Side-chain replacements in a minibinder against a 4'-phosphopantetheinyl transferase domain

The target was a 4'-phosphopantetheinyl transferase domain-containing protein from Pseudomonadota, or possibly one domain of it: MSGGFVDVWQGCLDLPEAVTTRLAEVLSADERARAAAFKFAHLRDRYVVGRGLLRQTLASYTGSDPAGLRFRVGEFGKPALSGGPGFNVSHTADALLIAVADAADIGIDIEAVKPTRDLSGLAERCFSVDEYAVWLSLAESERVAAFYRLWTKKEAFVKAVGRGIALGVELCEFDVTAGGGLRKVPDEYGPVEAWRVEELDAGADFSAALVGPARAYRLRRLLLADGYGGGI

The starting design was a minibinder of 82 residues: MIEFVFEIMSSGDLRERLKEPIDDVEALAKKAGLDLDEVKKEYVSQATLYLAWKLDDGTYAIIFIDSEWGDLDYTVVKFKLE

This is the structural model for those sequences.
Amino acid sequence: MSGGFVDVWQGCLDLPEAVTTRLAEVLSADERARAAAFKFAHLRDRYVVGRGLLRQTLASYTGSDPAGLRFRVGEFGKPALSGGPGFNVSHTADALLIAVADAADIGIDIEAVKPTRDLSGLAERCFSVDEYAVWLSLAESERVAAFYRLWTKKEAFVKAVGRGIALGVELCEFDVTAGGGLRKVPDEYGPVEAWRVEELDAGADFSAALVGPARAYRLRRLLLADGYGGGI
Amino acid sequence: MIEFVFEIMSSGDLRERLKEPIDDVEALAKKAGLDLDEVKKEYVSQATLYLAWKLDDGTYAIIFIDSEWGDLDYTVVKFKLE
């Protein structure tokens, strides 16, 4: 058996009430209390589904009771499983991705592509100078897709290093082209060659990316048991 | 004038609105008359980090890092200053 693994699980957050009720049963007592404290049912239901699917999925790797899993929180809020696999979660619209790996420094991001949105101001603020110049040089018909490919890779990186919103996404630079790799990171996360970047096929309506340590691993795409594959 | 809007936002949605970081979160909260401990108790159970930003529409946001949801969704309190 060579290397490690990365499993990317896909599913949906808007699930039937019966499924939501069952997923509530895999939450810890504290999480059930928190769910009960939500003011709005929609927010409560998405919390229950998201947390329940996460616990159920991770428990399949540990062999433990889902409700018994213990999470720790990194310095900037990234949750980690004590004594278990690395993981990271992303959702947009109804779509949910859970990445599970034998490495802690894993990040995943999915975004709904918004083709009519004015992206110029956001790109100017959030891309490096070099990235923005390349992005502007693209044919207009290519700019939206390129924006979201670049955006999701940047978000996946800042999540992989555990910083999320606390790290400016302009500080990790990528080749703007399709399949483009990581070119620059802050010194404390270098070298660039220590990272592996994947563009994940999520269909025309979404862009998704995965970032993790540069090492051999088997990548699998899997469907969440209760989420039954709302298409990505 | 100072009305507080509470939201749960993904990292991507929130980042789209960020314009300028605010270094002193406590000073901003005090200026707005916002009791961070009371908000934490009411809306965010175990926030361990607060971030503050001026948003692209001129409003301000205090971001509570809350990890109980599976990853990097944020409780955000938005408000205007006069």
């Amino acid at each position: 058996m060579s290397g490690g693994f990365v499993d990317v699980w896909q599913g949906c957050l808007d699930l039937p009430e019966a499924v939501t009720t069952r997923l509530a049963e895999v939450l810890s007592a504290d999480e059930r209390a928190r769910a009960a404290a939500f003011k709005f049912a929609h927010l409560r239901d998405r919390y229950v589904v998201g947390r329940g699917l996460l616990r159920q999925t991770l428990a399949s790797y540990t062999g433990s009771d889902p409700a018994g899993l213990r999470f720790r929180v990194g310095e900037f809020g990234k949750p980690a499983l004590s004594g278990g696999p690395g993981f990271n979660v992303s959702h947009t619209a109804d779509a949910l991705l859970i990445a599970v790996a034998d490495a802690a420094d894993i990040g995943i991001d999915i975004e709904a592509v918004k083709p009519t949105r004015d992206l110029s101001g956001l790109a100017e603020r959030c891309f490096s100078v070099d990235e923005y110049a390349v992005w502007l040089s693209l044919a207009e018909s290519e700019r939206v897709a390129a924006f979201y490919r670049l955006w999701t890779k940047k978000e996946a990186f800042v999540k992989a290093v555990g910083r999320g919103i606390a790290l400016g996404v302009e500080l990790c630079e990528f080749d703007v082209t399709a399949g483009g790799g990581l070119r620059k990171v802050p010194d404390e996360y270098g070298p660039v060659e220590a990272w592996r970047v994947e563009e994940l096929d999520a269909g025309a309506d979404f862009s998704a990316a995965l970032v993790g340590p540069a090492r051999a691993y088997r990548l699998r795409r899997l469907l969440l048991a209760d989420g039954y594959g709302g298409g990505i | 004038m100072i009305e507080f809007v509470f939201e749960i936002m993904s990292s991507g949605d929130l980042r789209e609105r960020l314009k300028e970081p605010i270094d002193d979160v406590e000073a901003l909260a005090k200026k707005a008359g916002l009791d961070l401990d009371e908000v934490k108790k009411e809306y965010v159970s175990q926030a361990t980090l607060y971030l503050a930003w001026k948003l692209d529409d001129g409003t301000y946001a205090i971001i509570f890092i809350d990890s109980e949801w599976g990853d990097l969704d944020y409780t955000v309190v938005k408000f205007k200053l006069e």

Let us begin with the site. The binder's first helix lay against target residues R117, L122, R125, W151 and E155. Nearby, several binder side chains gathered around I165, on a target loop. A binder loop running through positions 67 to 73 reached further across the target, to Y47, R51, V73, H91 and K159.

All the structures and binding effects here were computed, and none was measured in a laboratory. Each design was built on, and compared with, the best one so far, which we will call the reference.

1. We start with Y74W, on a binder strand. The tyrosine had rested on target I165 and hydrogen-bonded to its backbone. This design underperformed in silico and was set aside. It gave no reliable pose, so we can only suppose that the larger indole failed to reproduce the tyrosine's fit.

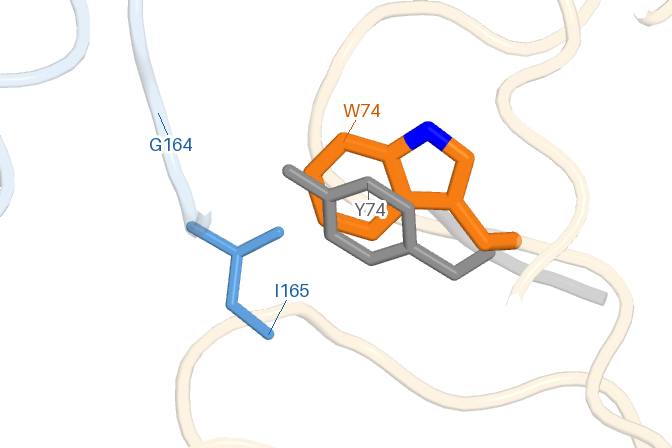
Y74W beside target G164 and I165, with the old side chain gray, the new one orange and the target's residues blue. Dashes in these pictures mark polar contacts in a single prediction; the text counts only contacts that most of the models share.

2. L49F replaced a loop leucine that lay against target F76. Predicted affinity was lower, and the leucine stayed. Two aromatic rings can pair well, but the new one could not be placed with confidence, leaving the cause open.

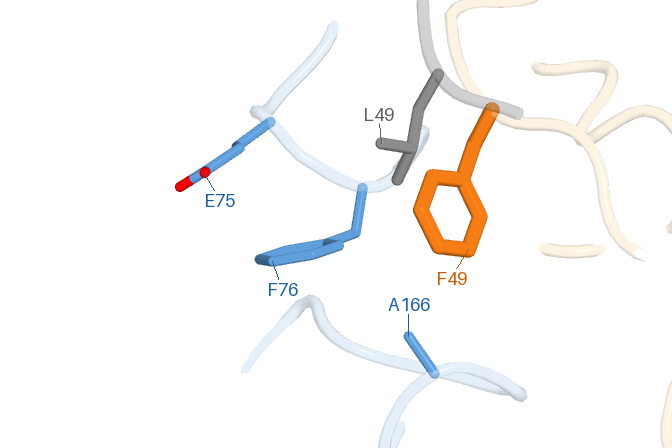
L49F with target E75, F76 and A166.

3. Next came L14F/I65V. In the first helix, L14 had leaned on target I165, while loop residue I65 grazed target F76, G77 and I165. The pair was expected to hurt and was dropped. With two changes and no trustworthy pose, neither could be singled out.

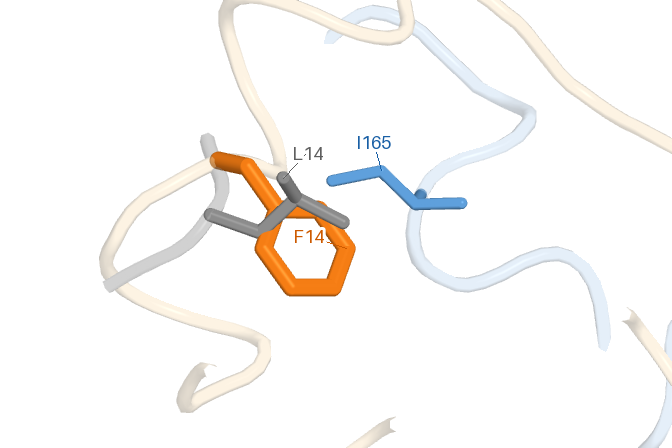
L14F near target I165, with the variant laid onto the earlier design's pose.

4. E16F/S67P also changed both helix and loop. E16 had formed a salt bridge with target R117, touched L122 and hydrogen-bonded through its backbone to R125, while S67 sat against target V73 and P79. Predicted affinity was far lower, so the starting design remained the reference. The pose was uncertain. Proline might have strained the loop, but its effect was not separated from the phenylalanine's.

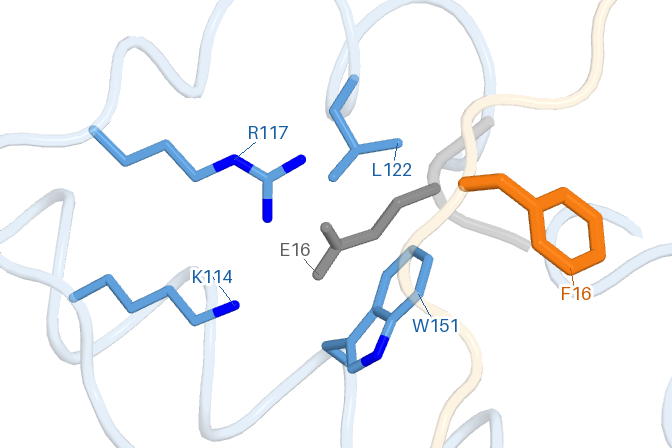
E16F among target K114, R117, L122 and W151, with the variant laid onto the earlier design's pose.

5. E16P changed that same glutamate, the partner of target R117, on its own. It was predicted to stabilize the complex and became the reference. The proline gave up the salt bridge, kept the backbone bond to target R125 and nestled against L122 and W151. This partly hydrophobic patch probably suited an uncharged side chain better.

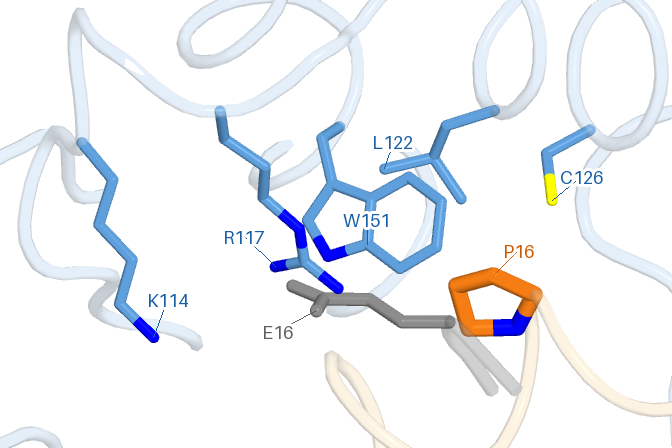
E16P with target K114, R117, L122, C126 and W151.

6. I65F enlarged the loop residue that had only brushed target F76, G77 and I165. The design underperformed in silico and was not kept. The phenylalanine made fuller contact with all three, so the contacts alone did not explain the loss.

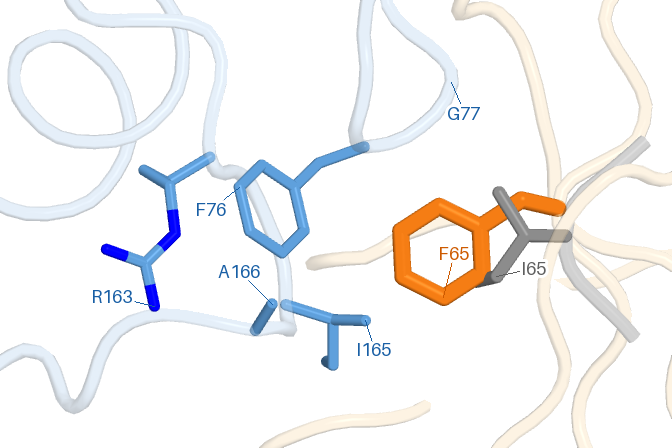
I65F with target F76, G77, R163, I165 and A166.

7. G12M altered a helix glycine that had made glancing contact with target E111, R117, W151 and E155. Predicted affinity was far higher, and this became the reference. The methionine reached target L122, F147, Y148 and W151 and lay along E111 and R117. Elsewhere, binder E68 gained a hydrogen bond to target Y47. Most likely, the flexible, nonpolar side chain filled an aromatic pocket that glycine had left empty.

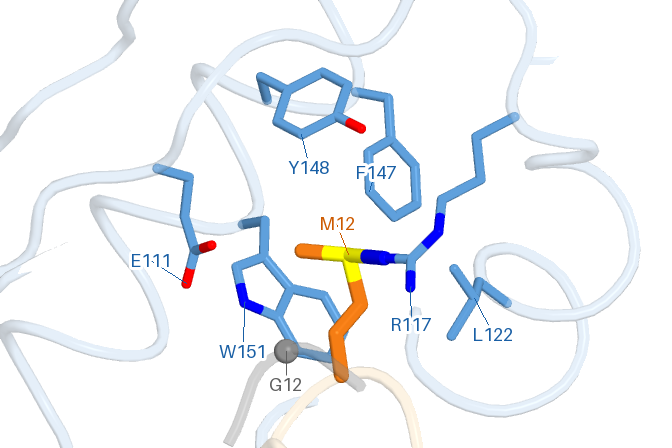
G12M with target E111, R117, L122, F147, Y148 and W151.

8. With L49K we return to the leucine beside target F76. Predicted affinity was about the same, and the reference stood. The lysine lay along target V73 and E75 instead, while binder D71 traded its salt bridge with target K159 for a hydrogen bond to H91. A flexible chain may have found room where the rigid phenylalanine could not.

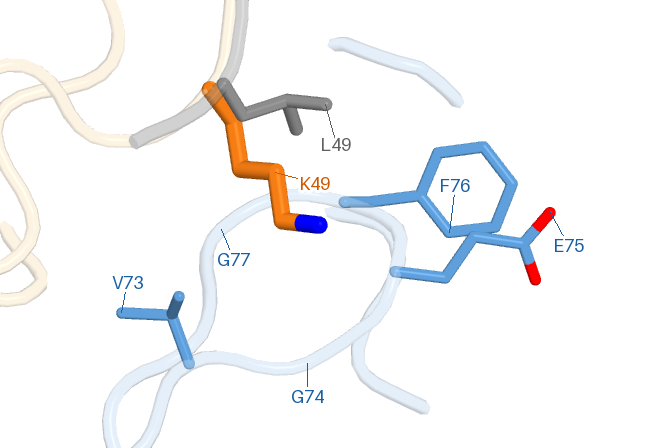
L49K beside target residues V73 through G77.

9. L14V shortened the helix leucine resting on target I165. It made no clear difference in silico and was not adopted. The valine scarcely reached that isoleucine, but binder W53 now touched it, perhaps compensating.

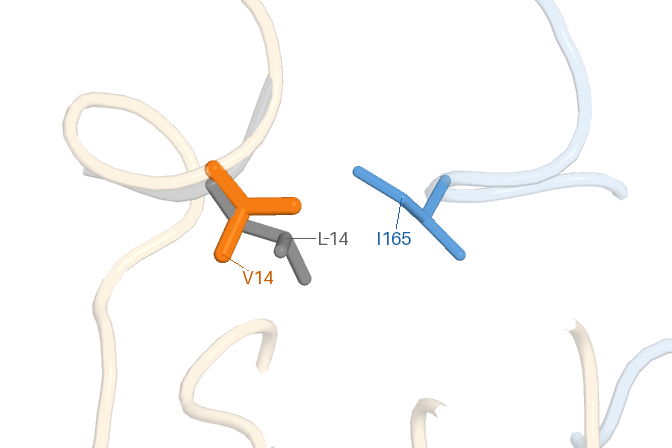
L14V next to target I165.

10. L18P replaced a loop leucine that touched target I165 and made a backbone hydrogen bond to R125. It was predicted to destabilize the complex and was discarded. The proline kept only a faint contact with target R125, and binder P16 lost its own bond to that arginine, among other shifts. Proline's restricted backbone may have reshaped the stretch following the helix.

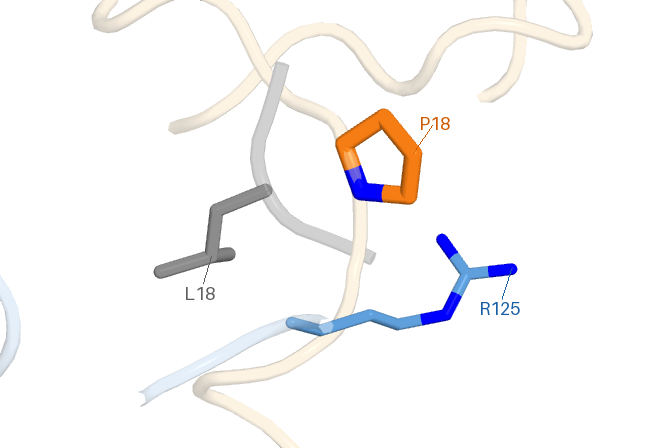
L18P near target R125, with the old binder laid onto the new pose.

11. E68Q neutralized a loop glutamate that hydrogen-bonded to target Y47, engaged R51 and sat near the like charge of E31. The design performed on a par with the reference in silico, so glutamate stayed. Glutamine held on to target Y47 but lost R51, which may have offset any relief from repulsion.

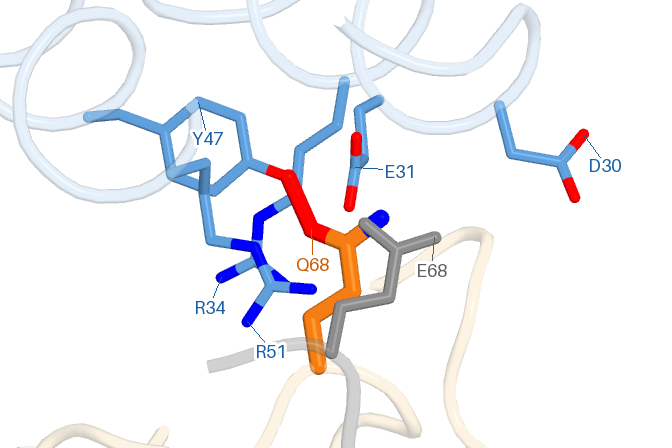
E68Q with target D30, E31, R34, Y47 and R51.

12. Next door, W69Q removed a tryptophan that, in the reference, lay on target G50 and H91. It was expected neither to help nor to hurt, and was not carried forward. The glutamine found no lasting partner on the target, suggesting that the large ring had brought little net benefit.

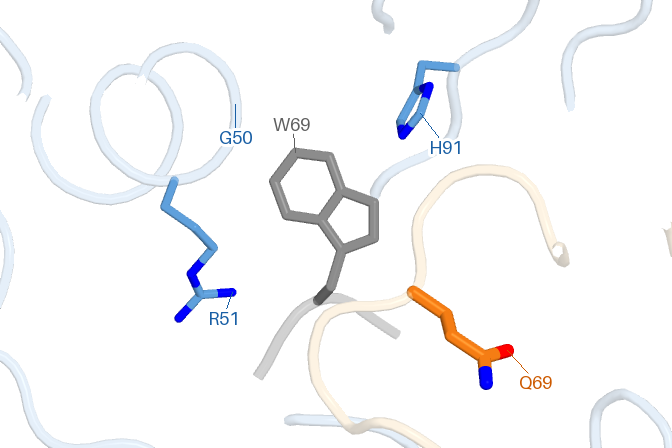
W69Q with target G50, R51 and H91.

13. S45I/W69S replaced the same tryptophan along with a loop serine that had no consistent target contact. The pair outperformed the reference in silico and took its place. I45 only skimmed target R34, as S69 did target H91, while binder V44 gained contact with target F38. The loops may have settled more comfortably, though neither replacement could be credited alone.

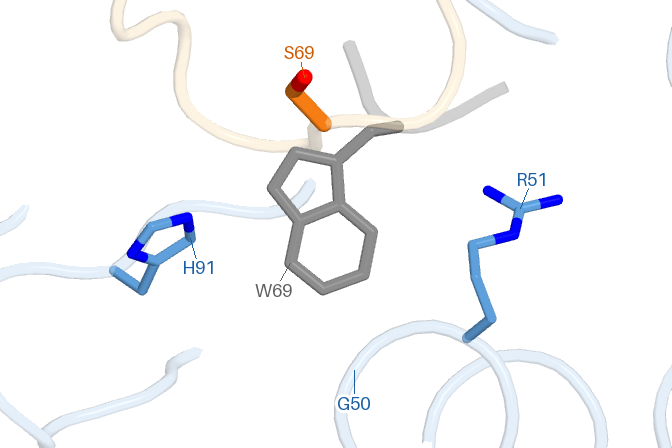
W69S with target G50, R51 and H91.

14. P16Y exchanged the helix proline, which by now touched target L122, R125 and C126. Predicted affinity was essentially unchanged, and proline was retained. The tyrosine covered target G121, L122 and R125 and preserved the backbone bond to that arginine. Apparently an uncharged contact mattered more here than proline's particular shape.

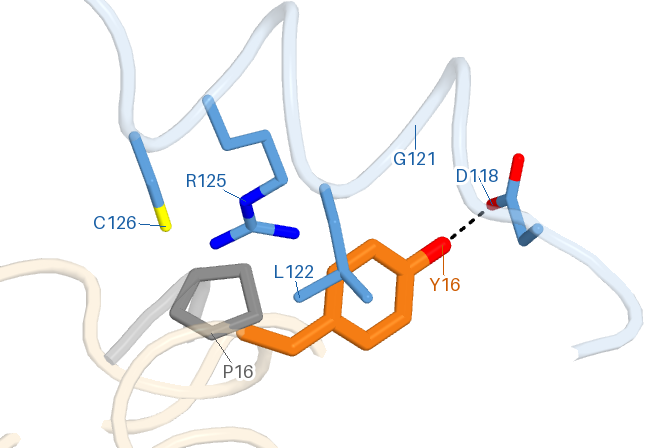
P16Y with target D118, G121, L122, R125 and C126.

15. Now consider R15M, in the same helix. The arginine had lain against target W151, I165 and V169, formed a salt bridge with E155 and hydrogen-bonded to the backbone of G164 and L167. The replacement was predicted to destabilize the complex severely and was rejected. Methionine kept the nonpolar contacts but none of the polar ones, pointing to the arginine's charged tip as an anchor.

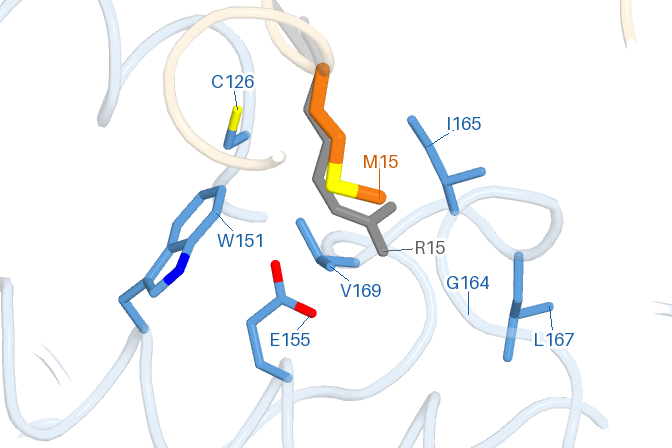
R15M with target C126, W151, E155, G164, I165, L167 and V169.

16. R15T put a short, polar side chain in place of that arginine, the partner of target E155. Predicted affinity was lower, and arginine stayed. Threonine touched only target W151, presumably being too short to reach the polar partners. Why it cost less than methionine was not evident from the contacts.

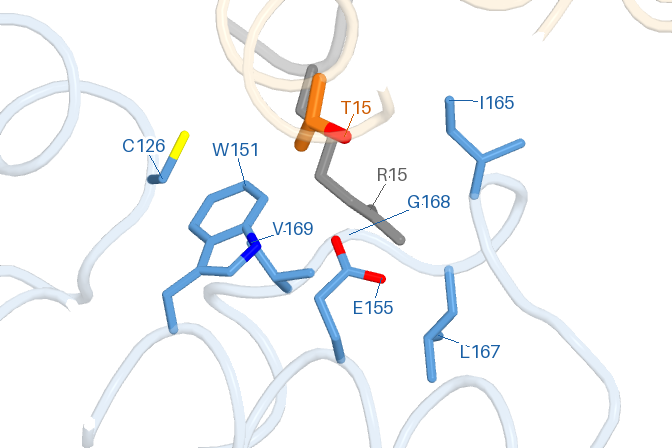
R15T with target C126, W151, E155, I165, L167, G168 and V169.

17. D56F/S67T changed two loop residues, an aspartate salt-bridged to target R125 and a serine touching target V73. The design came out level in silico, leaving the reference in place. F56 lay against target R125, and T67 kept the contact with target V73. Packing may have substituted for the salt bridge, although opposing effects of the two replacements could not be excluded.

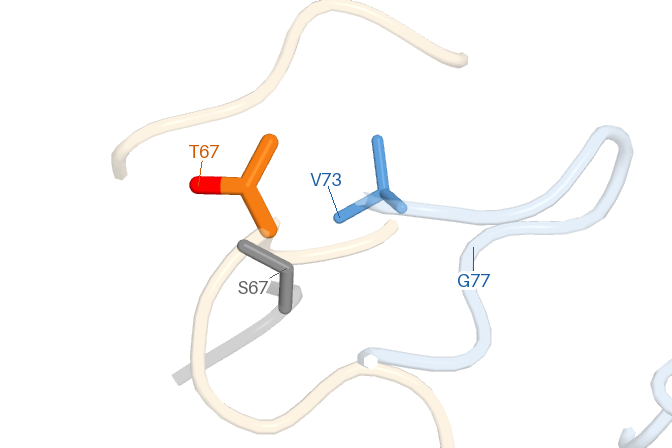
S67T with target V73 and G77.

The best overall was design 13, which carried G12M/E16P/S45I/W69S. Its predicted affinity was far higher than the starting design's, and its interface was modelled with confidence.

Its sequence was: MIEFVFEIMSSMDLRPRLKEPIDDVEALAKKAGLDLDEVKKEYVIQATLYLAWKLDDGTYAIIFIDSESGDLDYTVVKFKLE

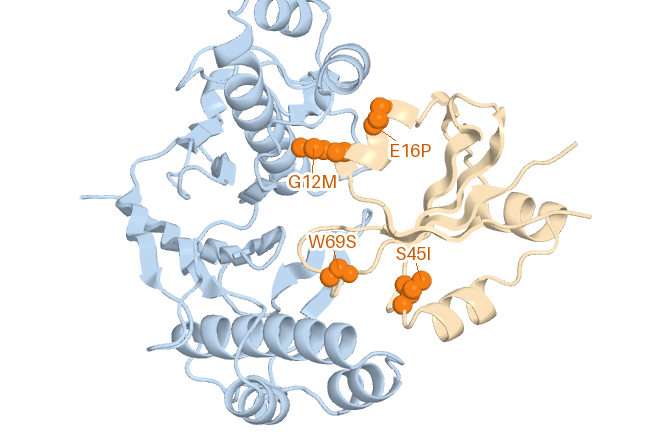
The whole final complex, with the target pale blue, the binder pale orange and the side chains that differ from the start as orange spheres.

So what did this target want from a binder? Above all, the predictions favored a well-fitted first helix. That meant methionine at binder position 12, in the pocket lined by target L122, F147, Y148 and W151, and arginine at 15, meeting target E155 and the backbone of G164 and L167. Position 16 did well with an uncharged residue, either proline or tyrosine, against target L122.

Around target I165, the predictions favored leucine or valine at binder position 14, leucine at 18 and tyrosine at 74. The loops elsewhere were more forgiving: lysine at 49 and glutamine at 68 or 69 were tolerated, and isoleucine at 45 together with serine at 69 was expected to help.

The predictions argued against giving up binder R15, putting proline at 18, or introducing larger aromatic side chains at 49, 65 or 74. They also disfavored L14F/I65V and, strongly, E16F/S67P, both judged only as pairs. Added bulk was expected to help most where a pocket appeared ready to receive it.